Interviewer: Which surface does this antibody Fv cover on its target, a DUF4388 domain-containing protein from Thermus?

Designer: A patch of strands and neighboring loops, with aromatic, aliphatic and charged side chains. Every structure and every conclusion about binding here comes from computational prediction, not measurement.

Interviewer: The target sequence is: MALFGSLDALPLEELLQLLAHKEGALEIWNLKDIPATTIYLKPGYIRSVDQGGRPLEALSAKATLQALLRARRGSFEFLPGAKPKHKVRLN

The starting design is: VH: QVQLQQSGTELMRPGASVKISCKAFGYDFTDYTINWMKQRPGQGLDWIGYIKPSNGKTTNNRKFKGKATLTVDRSSSTAYMELSSLTSEDSAVYYCARSVEQTHRLDYWGQGTLVTVSA VL: DIVLTQSPTYLAVSLGQRATISCRASESVIKNGVNLLHWYQQKPGQPPKLLIYRATELESGIPARFSGSGSRTDFTLTINPVETDDVATYYCQQGYKKPLTFGSGTKLEIK

Backbone model:
């Protein structure tokens, strides 16, 4: 299922609920003061949070997610089945 | 593990038709569009069109209207391009590539299929 | 149709130096606040490989020495530092309007 839209229409909290059972990449950009971010999803959890093609460390990933949850502007696209090329996992 | 595997080299006569296949692996075939490109030796890339595997709908470059016909077989996760009424101008490498629908970036490409048309 | 003009056509750069490749679009490629311009690398006998998407985003698995910049009509691919593995032809492509179109290419050589 491909999704494309804006965070002011569909906030990240609702996006994550919609995608809770999916695998893929949620790409988010056009943010204020937050670099473009890719959230790699597995059913039931976030596998990694990437910026600049690289995974963030756990503390930075959590801080970034918290900031994204507060974001009211930004664009997103979900790429079904997309996987990172690294093996880093959060948790 | 995402892969697009194209059919092999085609040696064709003028006036014939050829059908090139592009088999998708490692993802749900109906989630992405399949695009086709032409590249003549030493030349750049021409976009031929794309097809949505979910419903079979196509969008074609008018430059290739009447030349290229795009189809899919969802049961085999395979896209096809048929080139009709071949001439020497059709001699090229043809690529399939998948794209995300909204931004049209081409993240995975097939290895290419060489078509040579000679008398 | 949107014409993408790349410059230079041929670029020779010393190993370890910076390579800069330009792509100019005949009209703006912004949709919903995003530049729909993408960069590819193609080596002889191989299909193109996606390097940069949406003008500035590095594709997963691509070295950080590749970067993209620009907006609307003027875009730049930068390779810094250039390595021997970077010998290839580089193409820009717009995803804003059909027909999708590619730049004519820039061939990078080490010298």
């Amino acid at each position: 299922m491909a999704l494309f839209g804006s965070l002011d229409a569909l906030p990240l909290e609702e996006l994550l609920q919609l995608l809770a059972h999916k695998e893929g990449a949620l790409e988010i950009w056009n943010l204020k003061d937050i670099p473009a971010t890719t959230i790699y999803l597995k059913p039931g959890y976030i596998r990694s949070v990437d910026q600049g093609g690289r995974p963030l460390e756990a503390l930075s990933a959590k801080a970034t997610l918290q900031a994204l949850l507060r974001a009211r502007r930004g664009s997103f696209e979900f790429l079904p089945g997309a996987k990172p090329k690294h093996k880093v996992r959060l948790n | 593990q995402v892969q697009l595997q194209q059919s092999g080299t085609e040696l064709m006569r003028p006036g014939a038709s050829v059908k090139i296949s592009c088999k998708a692996f490692g993802y749900d075939f109906t989630d992405y569009t399949i695009n086709w490109m032409k590249q003549r030796p030493g030349q750049g890339l021409d976009w031929i069109g794309y097809i949505k595997p979910s419903n079979g709908k196509t969008t074609n470059n008018r430059k290739f209207k009447g030349k290229a016909t795009l189809t899919v077989d969802r049961s085999s996760s395979t896209a096809y391009m048929e080139l009709s009424s071949l001439t020497s101008e059709d001699s090229a490498v043809y690529y399939c590539a998948r794209s995300v629908e909204q931004t049209h970036r081409l993240d995975y490409w097939g290895q290419g299929t060489l078509v040579t048309v000679s008398a | 149709d949107i014409v993408l003009t790349q410059s230079p056509t041929y670029l020779a750069v010393s190993l370890g130096q910076r390579a800069t490749i330009s792509c100019r679009a005949s009209e703006s490629v912004i949709k919903n606040g995003v530049n729909l311009l993408h960069w590819y690398q193609q080596k002889p006998g191989q299909p193109p490989k996606l390097l940069i998407y949406r003008a500035t985003e590095l594709e997963s698995g691509i070295p950080a020495r590749f970067s993209g910049s620009g907006s609307r009509t003027d875009f730049t691919l930068t390779i810094n530092p250039v390595e021997t593995d970077d010998v290839a032809t580089y193409y820009c492509q717009q995803g804003y309007k059909k027909p999708l179109t590619f730049g004519s290419g820039t061939k990078l050589e080490i010298k």

Numbering is sequential along each chain. Binder residues are marked heavy or light, and the rest are the target's.

The first candidate is heavy R105F + light V34F. Heavy R105, in CDR-H3, forms a salt bridge with E27, and light V34, in CDR-L1, rests on W29. What happens?

Designer: It is predicted to bind far worse, with no reliable pose. Losing the charge or crowding W29 could each be responsible.

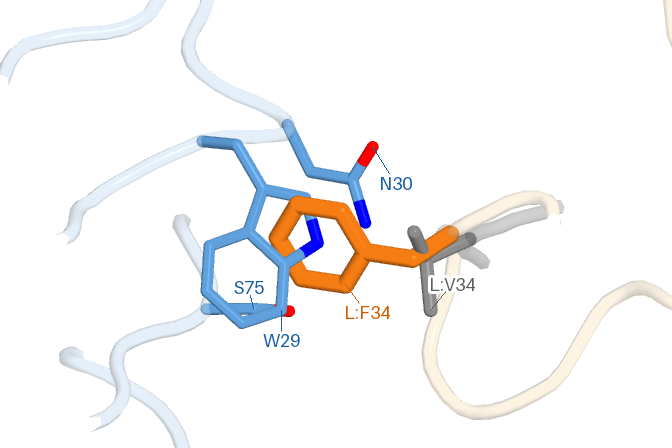
Light V34F overlaid on the earlier pose near W29, N30 and S75, with the old side chain gray, the new one orange and target residues blue. Each close-up shows one of several predicted models, with close polar atoms joined by dashes; some don't hold up in repeat predictions, and the text doesn't count them.

Interviewer: What about heavy D31L + light R54K? Heavy D31, in CDR-H1, hydrogen-bonds to the M1 backbone and touches P80. Light R54, in CDR-L2, pairs with E27 and lies against W29.

Designer: That is computed to be highly unfavorable, and the placement becomes uncertain. Lysine keeps the charge but lacks arginine's flat guanidinium group, while leucine's side chain cannot hydrogen-bond. Either may matter.

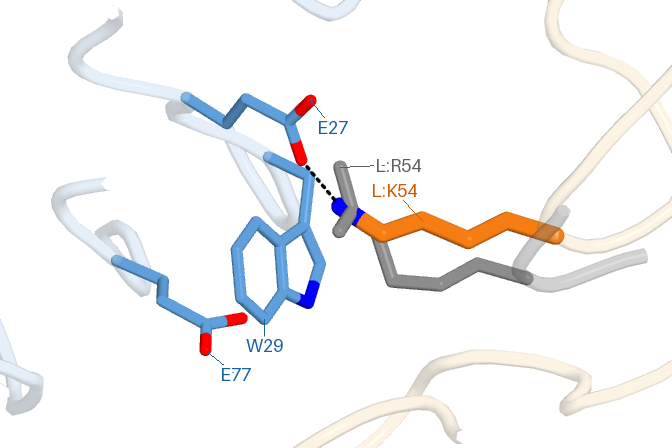
Light R54K beside E27, W29 and E77.

Interviewer: Light G33S + light R54Y changes that arginine along with a CDR-L1 glycine that grazes N30.

Designer: The candidate is much less likely to bind, by the model, and finds no clear pose. Tyrosine cannot form the E27 salt bridge, and serine may restrict the loop.

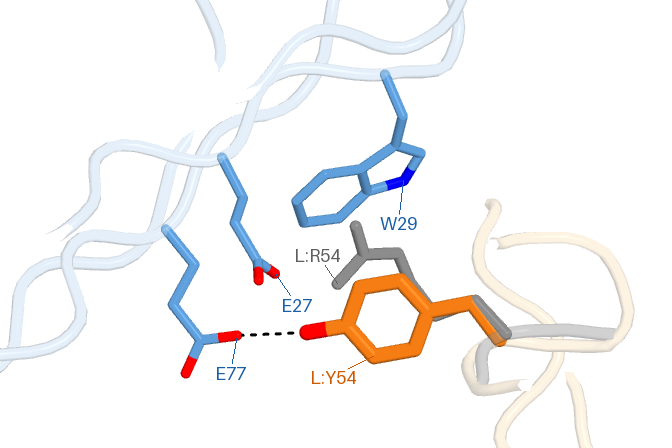
Light R54Y with E27, W29 and E77.

Interviewer: And heavy R105N + heavy Y108N? In CDR-H3, the arginine pairs with E27 and the tyrosine just brushes K85.

Designer: Together they are predicted to diminish binding sharply, leaving no dependable pose. Asparagine is polar but probably too short and neutral to stand in for arginine, though the tyrosine's loss may contribute.

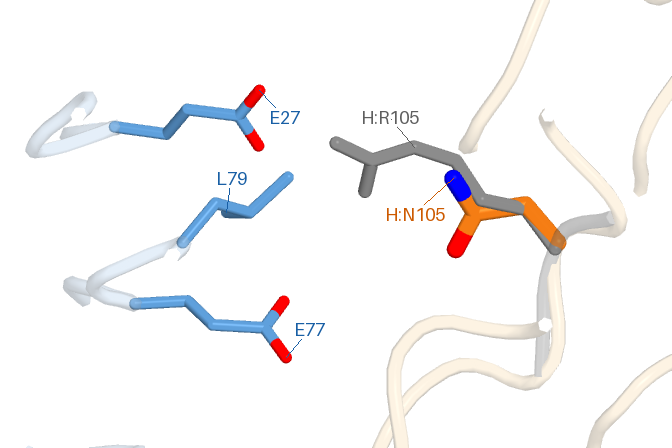
Heavy R105N overlaid on the earlier pose near E27, E77 and L79.

Interviewer: Take light N32E + light R54Y. The backbone of light N32, in CDR-L1, hydrogen-bonds to N30, and light R54 contacts E27 and W29.

Designer: Predicted binding is far worse, and the pose is unresolved. Removing a positive charge while adding a negative one plausibly suits this acidic patch poorly. The starting design remains the working design.

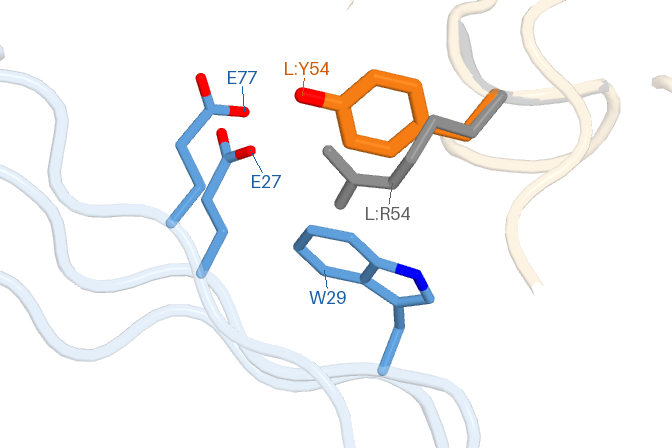
Light R54Y overlaid on the earlier pose near E27, W29 and E77.

Interviewer: What does light E57F do? This CDR-L2 glutamate hardly reaches A36.

Designer: It is predicted to boost binding greatly, and joins the working design. The phenylalanine packs against W29, and heavy T103 now touches F4 and hydrogen-bonds to E77. Light L58 leaves G52, and light S60 loses its bond to the K85 backbone. An aromatic ring likely covers the tryptophan better than a carboxylate can.

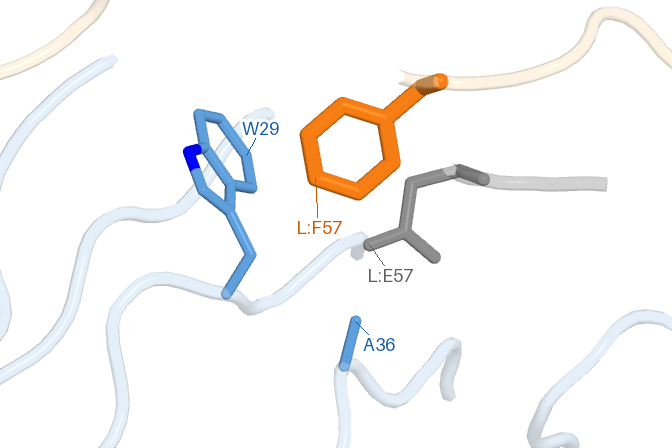
Light E57F beside W29 and A36.

Interviewer: Consider heavy V100R + light Y53R. The CDR-H3 valine rests on L79, and the framework tyrosine packs against and hydrogen-bonds to E27.

Designer: The pair is computed to be unfavorable. Heavy R100 keeps L79 and bonds to the P80 backbone, while light R53 forms a salt bridge with E27. But the pose shifts, pulling heavy D31 and heavy Y32 off P80. The new bonds apparently do not repay that loss.

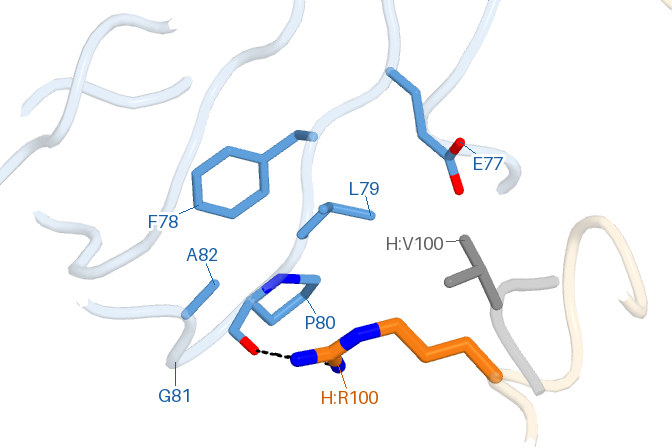
Heavy V100R with E77, L79, P80 and their neighbors.

Interviewer: Next is heavy T103P + light N32D. The CDR-H3 threonine touches F4 and bonds to E77, while the asparagine skims F4 and S75.

Designer: By the model, this is far less likely to bind. Proline retains only packing on E77, the aspartate grazes S75, and heavy R105 loses its bridge to E27. Proline has no hydrogen-bond donor and may distort the loop, though the added acid could also hurt.

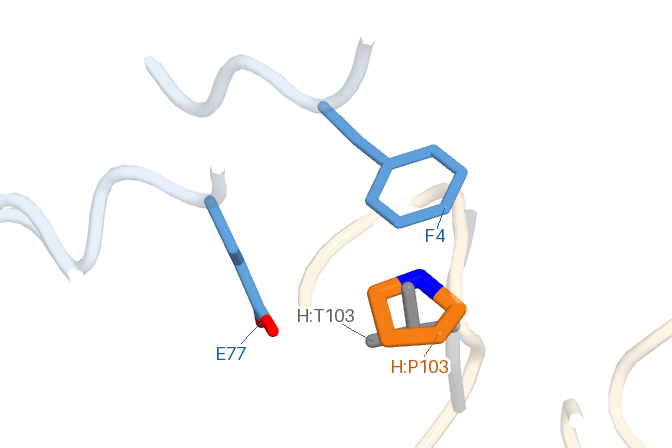
Heavy T103P beside F4 and E77.

Interviewer: How about heavy V100F alone, replacing the valine against L79?

Designer: Predicted binding is about the same, so the working design stands. Phenylalanine also packs on L79, but heavy R105 loses contact with L79 and E27. The extra bulk seems to bring no net gain.

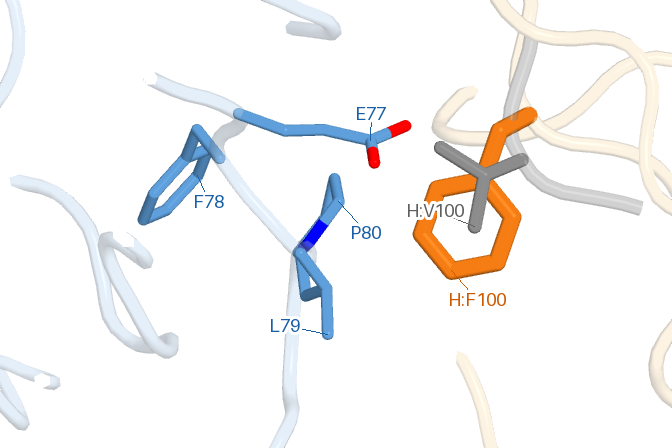
Heavy V100F with E77, F78, L79 and P80.

Interviewer: Now heavy R105L + light Y53I. The arginine bridges E27 and E77 and lies on L79, and the tyrosine bonds to E27.

Designer: These are computed to be strongly unfavorable, with no trustworthy pose. Both are hydrocarbon side chains, which probably leaves the acids short of polar partners.

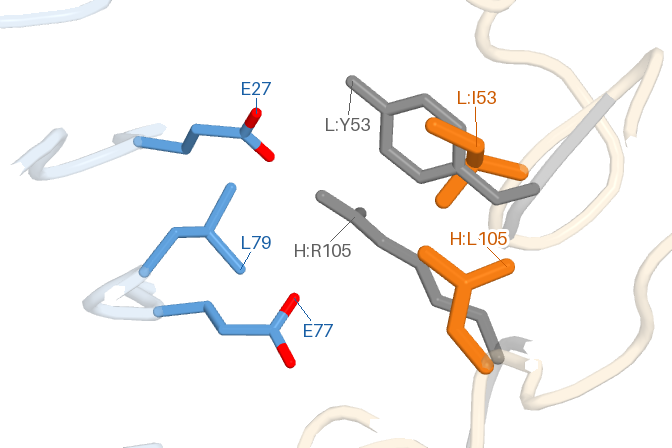
Heavy R105L and light Y53I overlaid on the earlier pose near E27, E77 and L79.

Interviewer: And heavy D31S + light Y53H? The aspartate contacts M1 and P80, and the tyrosine contacts E27.

Designer: A steep drop in binding is predicted, and the model cannot place the binder with confidence. Both replacements can hydrogen-bond, but their shorter reach may not suit these partners.

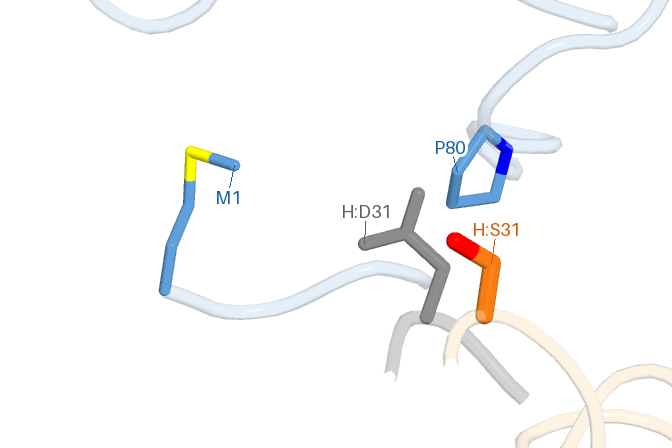
Heavy D31S near M1 and P80.

Interviewer: Heavy Q102S shortens a CDR-H3 residue that leans on F4. With what result?

Designer: It is computed to be roughly neutral and is not kept. Serine still touches F4 and adds a hydrogen bond to E77, but heavy R105 lets go of E27 and L79, and light G33 loses its backbone bond to N30. These may cancel out.

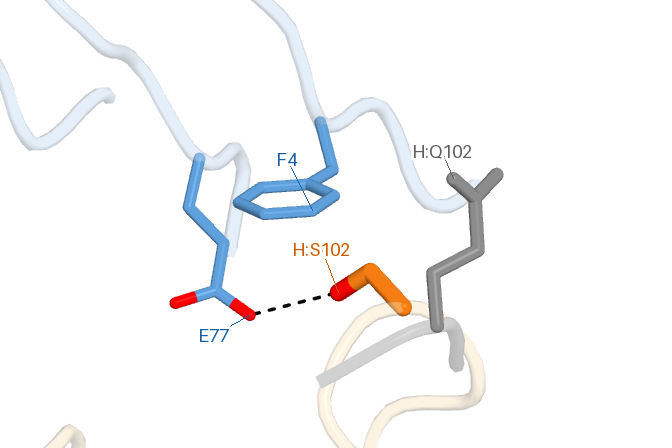
Heavy Q102S beside F4 and E77.

Interviewer: What of heavy V100T + light S60W? The valine sits on L79, and the CDR-L2 serine touches and hydrogen-bonds to K85.

Designer: This candidate is predicted to bind better, and both replacements enter the working design. Threonine packs on E77 and tryptophan on K85, while light Y53 stops packing on E27. A small polar residue may suit the acid, and a broad ring the lysine's hydrocarbon stem, but their shares cannot be separated.

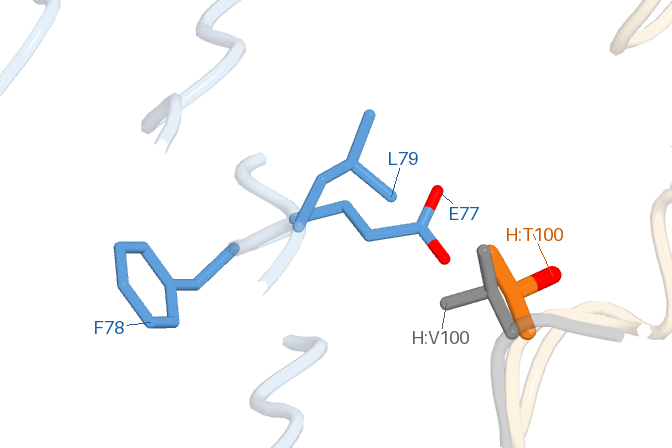
Heavy V100T with E77, F78 and L79.

Interviewer: Then light N32W + light F57I. The asparagine now lies against F4, and the phenylalanine against W29 and A36.

Designer: They are predicted to diminish binding greatly. Tryptophan keeps the F4 contact, but light K31 loses its own. Isoleucine touches W29 without A36. Crowding in CDR-L1 or the missing ring at light 57 could explain it.

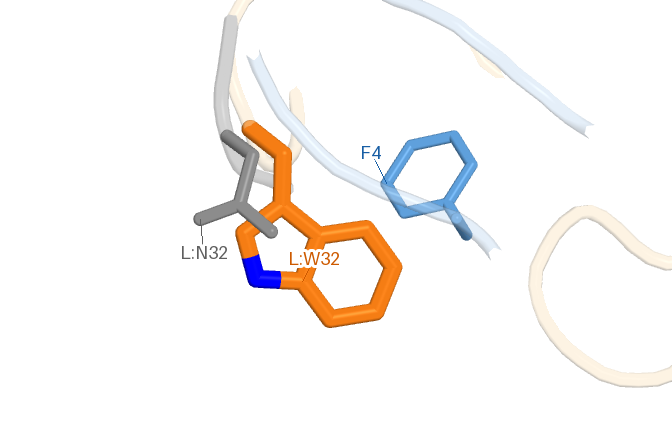
Light N32W beside F4.

Interviewer: How does heavy Y32E fare? This CDR-H1 tyrosine packs on P80 and hydrogen-bonds to its backbone.

Designer: It is much less likely to bind, by the model. Glutamate touches P80 but loses the bond, and new polar contacts from heavy D31 and heavy R98 do not compensate. Tyrosine probably fits because it offers both a ring for the proline and a donor for its carbonyl.

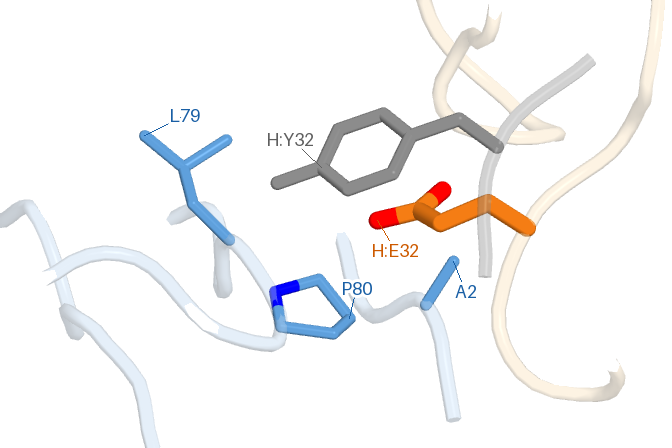
Heavy Y32E with A2, L79 and P80.

Interviewer: Heavy T103E + heavy R105H alters the threonine on F4 and E77 and the arginine on E27, E77 and L79.

Designer: The combination is computed to be very unfavorable, and no convincing pose emerges. Glutamate would likely repel E77, and histidine is shorter than arginine and mostly uncharged.

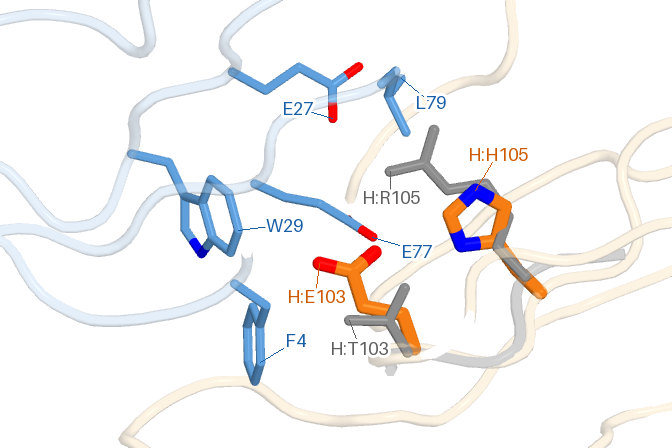
Heavy T103E and heavy R105H overlaid on the earlier pose near F4, E27, W29, E77 and L79.

Interviewer: What about heavy Q102L + light Y96S? The glutamine touches F4, and the CDR-L3 tyrosine has no consistent target contact.

Designer: The pair is predicted to boost binding, and both are carried forward. Leucine spreads across A2, L3 and F4, plausibly a good match for that nonpolar stretch. The serine also makes no lasting contact, so contacts cannot explain any part it plays.

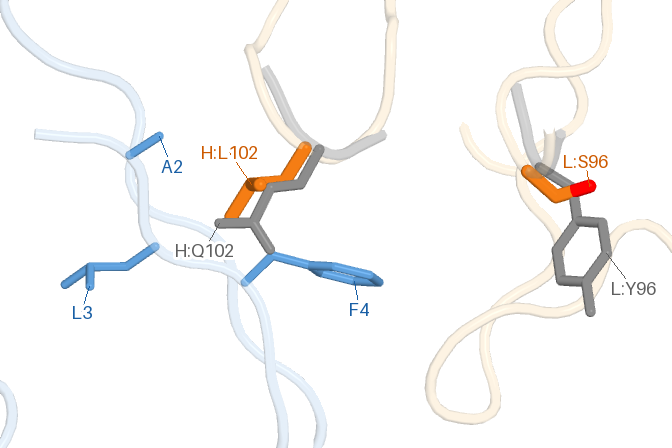
Heavy Q102L and light Y96S, shown with A2, L3 and F4.

Interviewer: And heavy T103P + light F57E? The threonine contacts F4 and E77, and the phenylalanine covers W29.

Designer: That is predicted to bind far worse. Proline loses F4 and the E77 hydrogen bond, while the restored glutamate leaves W29 and only grazes A36. Heavy L102 also comes off A2 and L3. Packing probably suffers on both sides of the site.

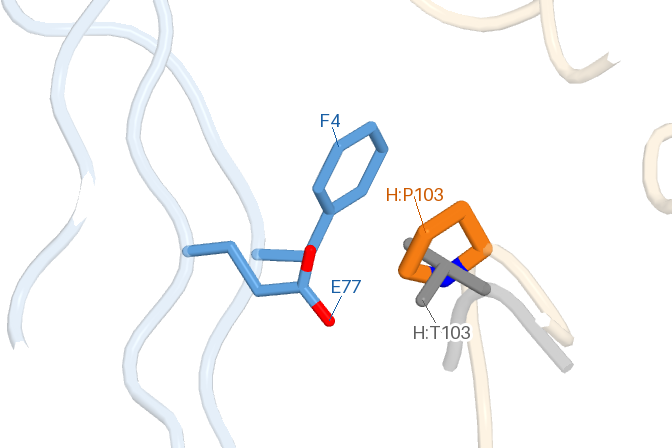
Heavy T103P near F4 and E77.

Interviewer: Which design comes out best overall?

Designer: The one with heavy V100T + heavy Q102L + light E57F + light S60W + light Y96S. It is predicted to bind far better than the start, with a confidently modelled interface.

Its sequence is: VH: QVQLQQSGTELMRPGASVKISCKAFGYDFTDYTINWMKQRPGQGLDWIGYIKPSNGKTTNNRKFKGKATLTVDRSSSTAYMELSSLTSEDSAVYYCARSTELTHRLDYWGQGTLVTVSA VL: DIVLTQSPTYLAVSLGQRATISCRASESVIKNGVNLLHWYQQKPGQPPKLLIYRATFLEWGIPARFSGSGSRTDFTLTINPVETDDVATYYCQQGSKKPLTFGSGTKLEIK

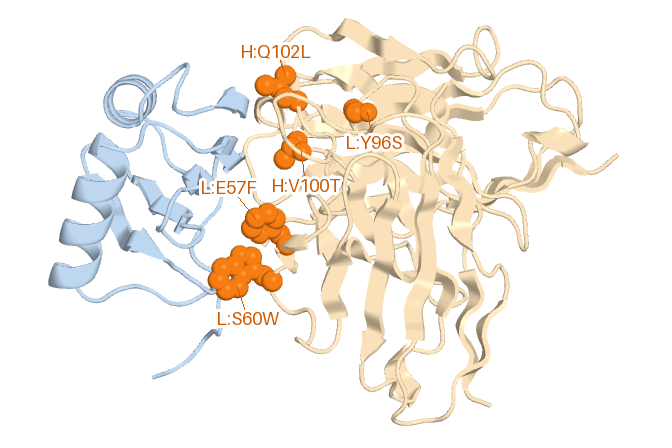
The whole final complex, with the target pale blue, the binder pale orange and the side chains that differ from the start as orange spheres.

Interviewer: So what does this target want from a binder?

Designer: The predictions favor nonpolar cover around a charged center. The clearest evidence is for phenylalanine at light 57, against W29, and tyrosine at heavy 32, against P80, since each was changed alone.

They also favor arginines at heavy 105 and light 54, facing E27 and E77, and threonine at heavy 103, reaching F4 and E77, although these were only replaced in pairs. Leucine at heavy 102 for A2, L3 and F4, threonine at heavy 100 beside E77, and tryptophan at light 60 along K85 likewise have shared support.

The predictions argue against removing those arginines, putting proline at heavy 103, or placing acids at heavy 32 or light 57. Heavy D31 and light Y53 also look safer left alone. An extra hydrogen bond or salt bridge seems to offer little when it displaces contacts already in place.